Recognition of a Microbacteriaceae transcription initiation protein by a minibinder

Target, a Microbacteriaceae transcription initiation protein or one domain of it: MTHYLISFPSEAMVLSEEDFAIVVDTSHDVVREMRDAGVLVFAGGIDEGTPPVRVGADNAVSTGTYPQTVGLTGGFTVIDVATREEAVQWAARVAAGCRCTQELRAFHPDDLSRP

Starting binder, 81 residues: SLLKFLASQFLKSMQKRFNKIVEEYEEKGGSEEDLEKFIKIHKEFVADFKKSQKKMGSKEELLDFIKKALALFEEYEKVLD

Predicted starting complex, target first:
Amino acid sequence: MTHYLISFPSEAMVLSEEDFAIVVDTSHDVVREMRDAGVLVFAGGIDEGTPPVRVGADNAVSTGTYPQTVGLTGGFTVIDVATREEAVQWAARVAAGCRCTQELRAFHPDDLSRP
Amino acid sequence: SLLKFLASQFLKSMQKRFNKIVEEYEEKGGSEEDLEKFIKIHKEFVADFKKSQKKMGSKEELLDFIKKALALFEEYEKVLD
Repeated sequence: MTHYLISFPSEAMVLSEEDFAIVVDTSHDVVREMRDAGVLVFAGGIDEGTPPVRVGADNAVSTGTYPQTVGLTGGFTVIDVATREEAVQWAARVAAGCRCTQELRAFHPDDLSRP
Repeated sequence: SLLKFLASQFLKSMQKRFNKIVEEYEEKGGSEEDLEKFIKIHKEFVADFKKSQKKMGSKEELLDFIKKALALFEEYEKVLD
């Protein structure tokens, strides 16, 4: 069993207003399907209204991101599945539900991140 | 939530579309009075959307705003003709 990150940047979601009405339903449907299949760990979008900050070990807070993550926006879904092939199939379903191509990344297994 | 994220994405799309309509209207030399009316209507709609976005708890709320936005864009676009 491995955690996978399914994600897309906000700029990749380009929809007409009519398509937004459809995607409201179809995106929630695919999240529900993942939940009902028992593979959903988390699904959510970055709140762009809350600017990112960097937090140091001494609780120091500074504005902005690392240069490498300036575009870290958009939708994020974490799943727990047995195989990469399963993860690809779920990513394709998410891409269809959101009408937006998804990036797929694997996490290293870590027992501390499990319930 | 996914709902609030989608609401944010829709707001961005709606703002871009409205900005294009304003640009086209200005290029055509349309009535400044009509343009001011549309800007006011759109600004009020966006303010209402943002208030609802903070408390948005259902798909039906977002779908209702999308439906209203489509109707408003139909009205805006009639003036471009």

The site centred on a target helix bearing nonpolar F20, A21 and V24, bordered by acidic E17, E18 and D25, with H28 and R32 farther along. Neighbouring strands and loops supplied F8, M13, G45, E48 and G74. The binder met this surface with its first and third helices. All structures and outcomes here were computed rather than measured, and real binding may differ.

Trial 1. The K59F, L63W and L70H form of the binder was predicted to grip the target far less tightly. On the third helix, K59 had formed a salt bridge with target D25, L63 had rested on target A21 and V24, and L70 on target E17 and E18. No reliable bound structure emerged, so lost charge pairing and added bulk were only possible causes.

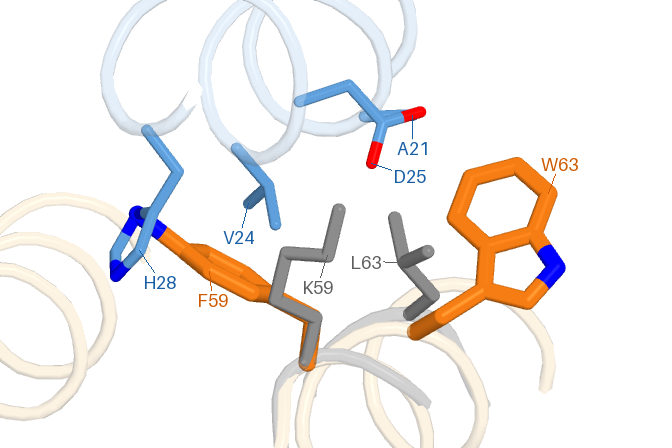
Binder K59F and L63W beside target A21, V24, D25 and H28, with old side chains gray, new ones orange and target residues blue. The close-ups each come from a single predicted structure, whose polar contacts are dashed; a bond that most other predictions lack is treated as absent in the text.

Trial 2. S58T was expected to leave the complex about as stable, and the starting design was retained. Neither serine nor the branched threonine made lasting contact with the target from this binder loop.

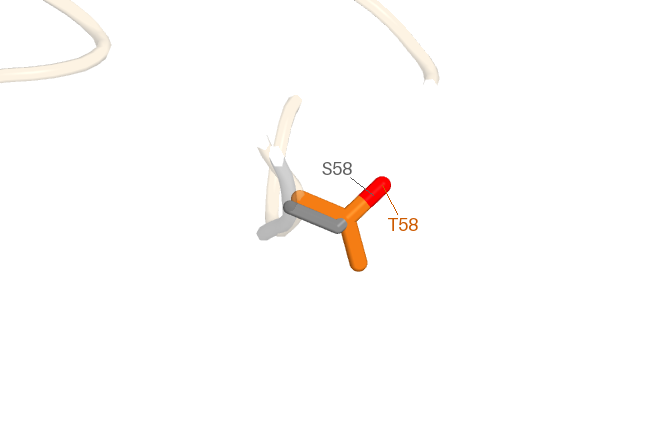
Binder S58T, with no target residue near enough to draw.

Trial 3. Given S58D, predicted binding was essentially unaltered, and serine stayed. The negative charge added to the same loop found no steady partner on the target.

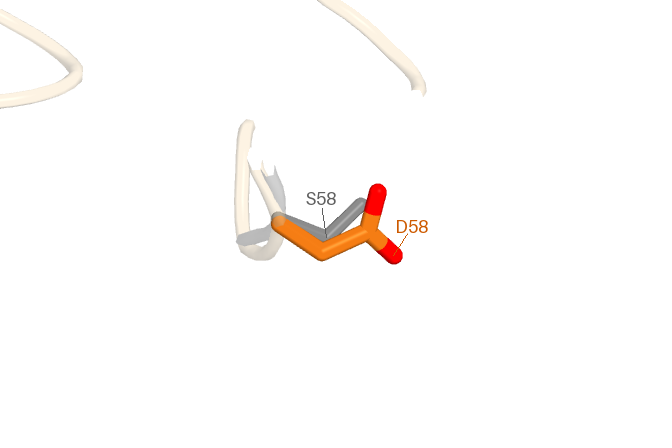
Binder S58D, with no target residue in range.

Trial 4. For L63K, the prediction was improved binding, and this became the best design so far. Leucine had touched target A21 and V24; lysine kept the V24 contact and formed a salt bridge with target D25. Its hydrocarbon stem and charged tip seemed suited to this boundary between nonpolar and acidic surface. Elsewhere, binder R17 paired with target E18, and the backbone of binder M14 gained a hydrogen bond to target E17.

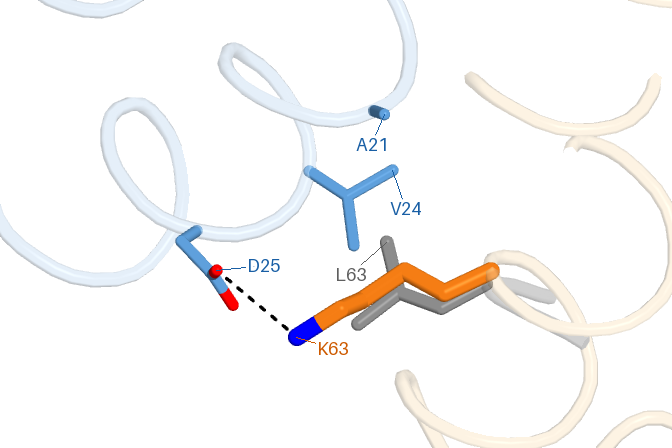
Binder L63K beside target A21, V24 and D25.

Trial 5. Relative to the best design so far, L3N, Q9R, K63L and I66R made the modelled interaction far weaker and were dropped. Binder L3 had touched target H28, Q9 had hydrogen-bonded to the backbone of target S10, and I66 had covered target F20 and A21. The variant could not be placed with confidence. Removing the K63 salt bridge and putting a charge on nonpolar surface were plausible costs, but neither was isolated here.

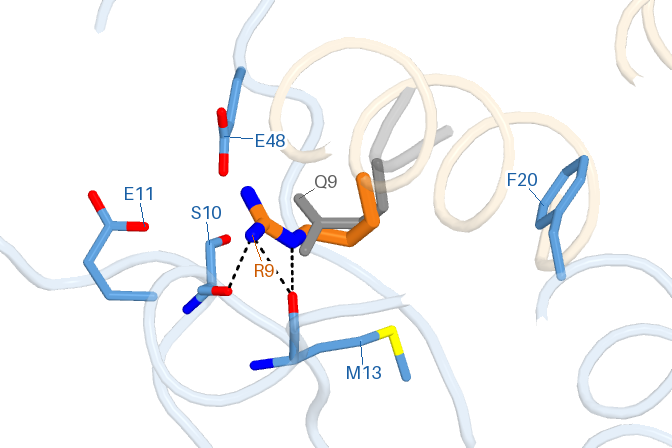
Binder Q9R beside target S10, E11, M13, F20 and E48.

Trial 6. The L3T, S13Q, K59W and L62W form was predicted to hold the target much more loosely and was discarded. Binder S13 had hydrogen-bonded to target E17 and the L15 backbone, while binder L3, K59 and L62 had between them covered target V24 and H28. Two tryptophans may have crowded that patch, although no dependable structure was available to show it.

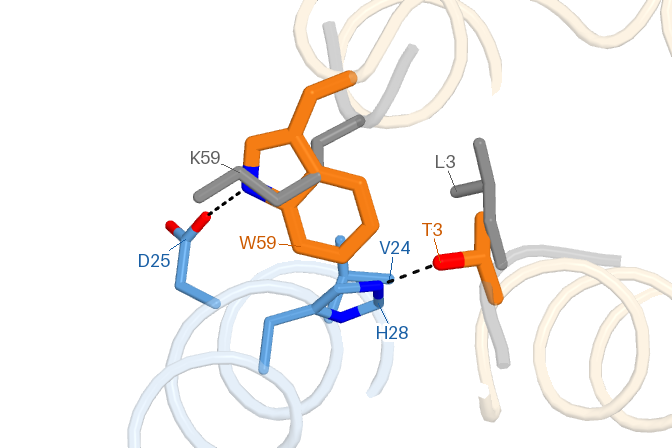
Binder K59W and L3T beside target V24, D25 and H28.

Trial 7. G57K, K59Q and D81N were together expected to strengthen the complex, and all were carried forward. Binder K59 had paired with target D25 but lay near the like charge of target R32. Glutamine hydrogen-bonded to both and still rested on target V24 and H28. Relief of repulsion was a likely explanation, since binder loop positions 57 and 81 had no steady contacts before or after, but the replacements were not separated. Binder Q9 also gained a hydrogen bond to target S10, while binder S13 lost its hydrogen bonds and L6 left target V24.

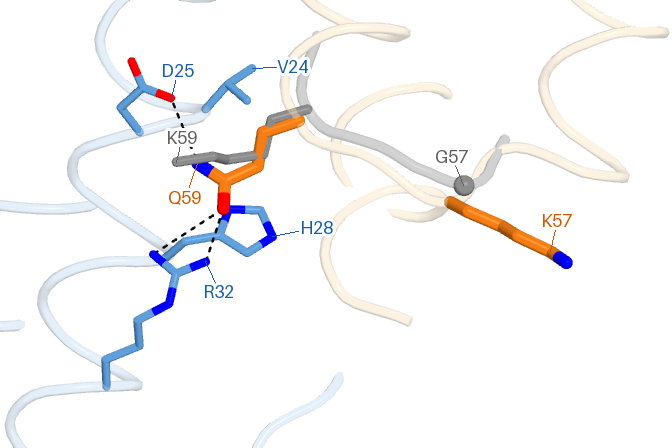
Binder K59Q and G57K, with target V24, D25, H28 and R32.

Trial 8. Given L2K, F10L and L62G, predicted binding was greatly diminished, and none was kept. Binder position 2 shifted from target S27 and H28 to G44, position 10 kept target F20 but lost E17, and glycine at 62 gave up target V24. Binder L3 also parted from target H28, and Q59 from target R32. Loss of nonpolar bulk on both helices may have unsettled the fit, despite new contacts from binder L6 to target V23 and V24.

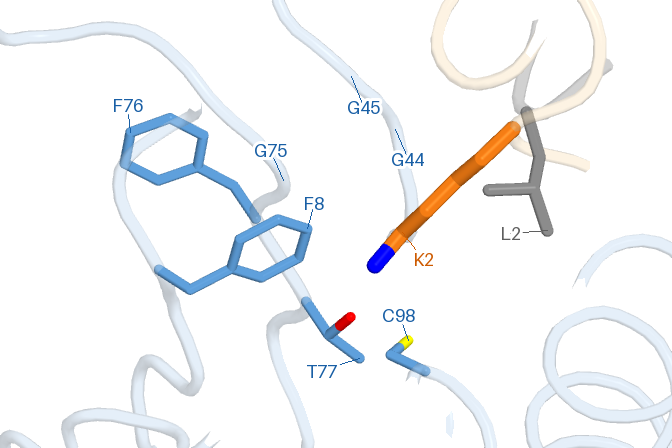
Binder L2K with target residues including F8, G44, G45 and G75.

Trial 9. For Q9R, M14A, E44A and F65L, the prediction was stronger binding, giving a new best design so far. On the first helix, arginine kept glutamine's hydrogen bond to the target S10 backbone and its contact with F20. It gave up target M13 and the other bond to S10, but reached target E48 to form a salt bridge. Binder position 14 only grazed target E17 in either form, and positions 44 and 65 stayed off the interface. The new bridge may have helped, as may restored contacts from binder L6 to target V24 and from S13 to target E17, but the gain belonged to the whole set.

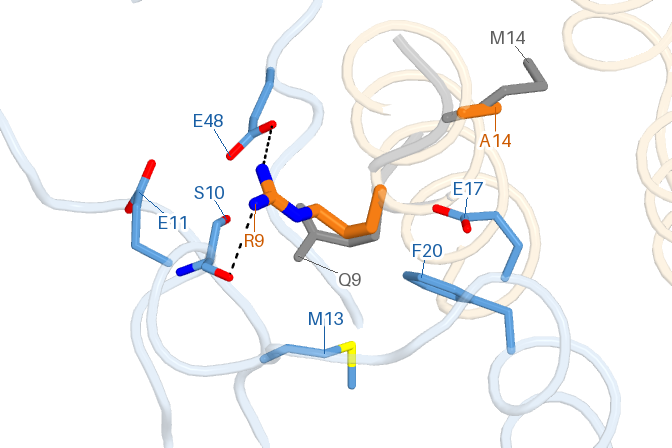
Binder Q9R and M14A beside target S10, E11, M13, E17, F20 and E48.

Trial 10. Relative to the best design so far, E24R, E26I and E74K made the computed interaction neither clearly stronger nor weaker, and were not adopted. These first- and third-helix positions never steadily engaged the target, which may explain why a sizeable shift in charge mattered so little.

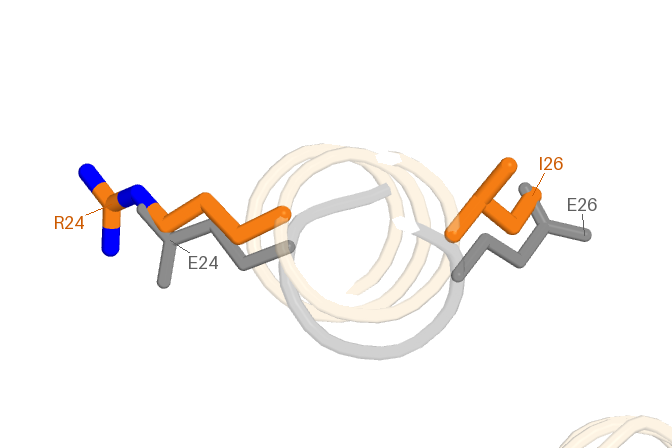
Binder E24R and E26I, with no target residue close enough to show.

Trial 11. The S52A form was predicted to grip about as tightly, so serine remained. The hydroxyl removed from the second helix had no regular partner on the target, and alanine found none.

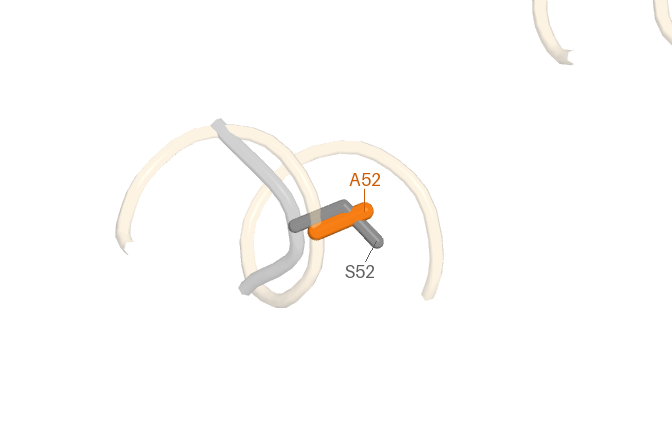
Binder S52A, with no target residue nearby.

Trial 12. L2I, F5M, S13R and A14G, all on the first helix, were expected to weaken the complex and were set aside. Isoleucine added a contact with target G44, while methionine kept target F8, G45 and G74 but lost S10. Arginine at 13 replaced serine's hydrogen bond to target E17 with a salt bridge and reached target L15 and F20, yet binder R9 lost its bridge to target E48. That loss, the missing aromatic ring or glycine's tendency to loosen helices could have outweighed the additions.

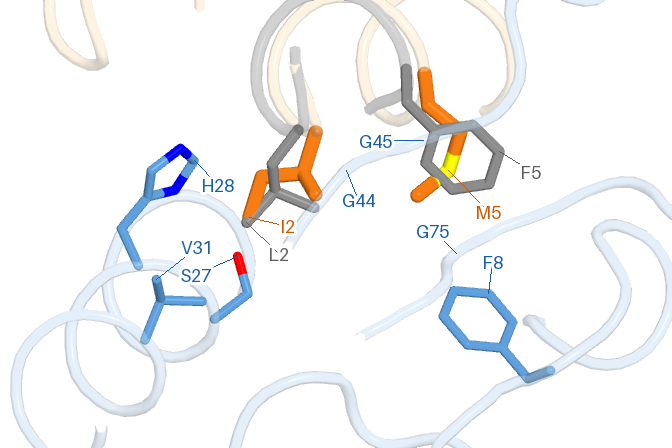
Binder F5M and L2I with target residues including F8, S27, H28, G44 and G45.

Trial 13. Given A44K, Q53M, Q59K and I66R, modelled binding fell sharply, and the set was rejected. Second-helix positions 44 and 53 remained out of contact. Lysine at 59 traded glutamine's hydrogen bonds for a bridge to target D25 and renewed proximity to positive R32. Arginine at 66 kept target A21 and bonded to the E17 backbone but lost F20, and binder K63 no longer lay against target V24 and D25. Repulsion and poorer nonpolar coverage probably shared the blame.

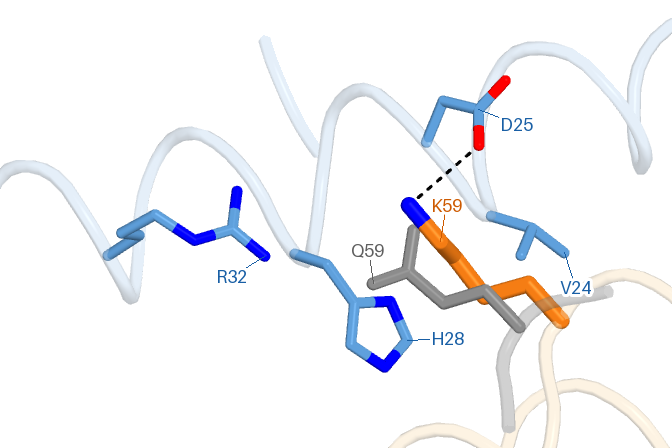
Binder Q59K beside target V24, D25, H28 and R32.

Trial 14. For F10L alone, the prediction was weakened binding, and phenylalanine was retained. Leucine still touched target E17 and F20, but binder S13 lost its hydrogen bond to E17, and binder R17 lost its packing against E17 and its bridge to target E18. The larger ring may have held this stretch of the first helix in position for its polar neighbours.

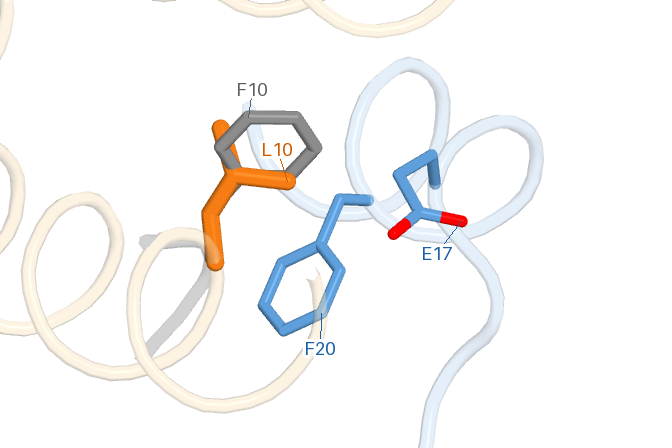
Binder F10L beside target E17 and F20.

Trial 15. Relative to the best design so far, Q53F left the predicted interaction much the same and was not kept. Neither glutamine nor the aromatic ring settled against the target from this second-helix position.

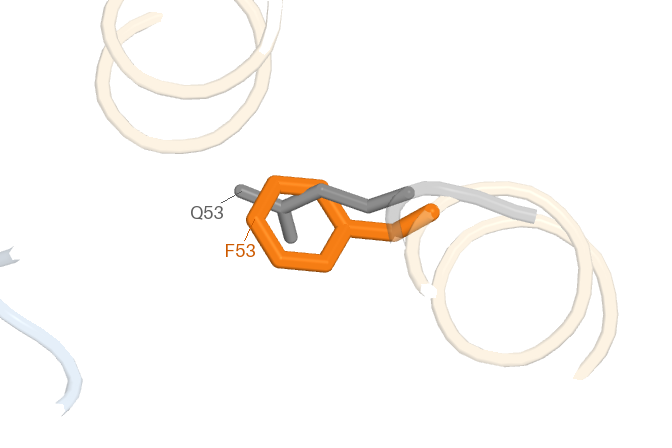
Binder Q53F, with no target residue within drawing distance.

Trial 16. The L6W, R17K, Q59W and K63M form was predicted to grip far less tightly and was abandoned. Binder L6 had nestled against target M13 and V24, R17 had bridged target E17 and E18, Q59 had bonded to target D25 and R32, and K63 had paired with D25. The new complex was too uncertain to interpret, though bulky rings and the loss of polar partners for D25 were reasonable suspects.

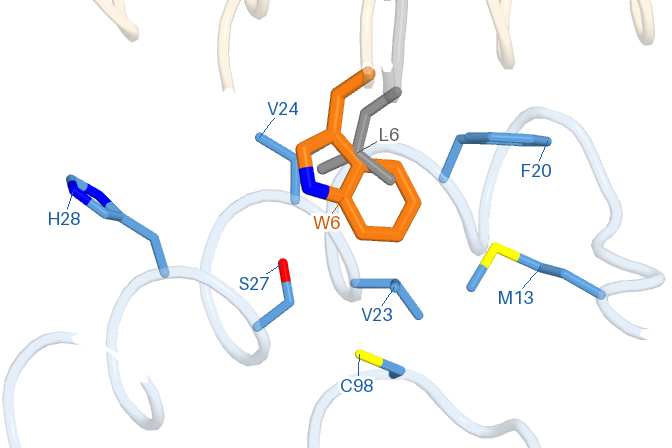
Binder L6W with target residues including M13, F20, V23 and V24.

The best design overall came from trial 9. It combined L63K, G57K, K59Q, D81N, Q9R, M14A, E44A and F65L, had a confidently modelled interface, and was predicted to bind far better than the starting binder.

Final binder: SLLKFLASRFLKSAQKRFNKIVEEYEEKGGSEEDLEKFIKIHKAFVADFKKSQKKMKSQEELKDLIKKALALFEEYEKVLN

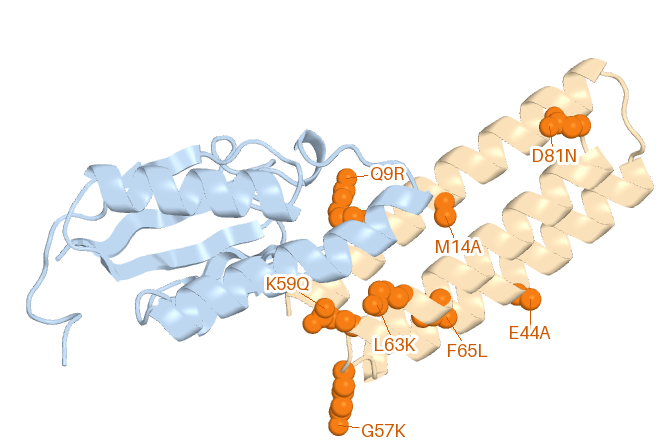
The whole final complex, with the target pale blue, the binder pale orange and side chains that differ from the start as orange spheres.

The predictions favored a nonpolar centre: binder L2 and L3 against target H28, F5 against target F8 and nearby glycines, and L6, F10, L62 and I66 over target M13, F20, A21 and V24. At binder position 10, phenylalanine was preferred to leucine. Around this centre they favored matched polar partners: binder K63 for target D25, neutral Q59 between target D25 and R32, R9 for target E48, and S13 and R17 for the acidic patch at target E17 and E18, where binder L70 also rested. Of the gains, only L63K was isolated.

The predictions disfavored sets that placed tryptophan near target V24, positive charge at binder positions 2 or 66, or glycine in the contacting helices, although each feature came with other replacements. Replacements confined to positions away from the interface made little predicted difference.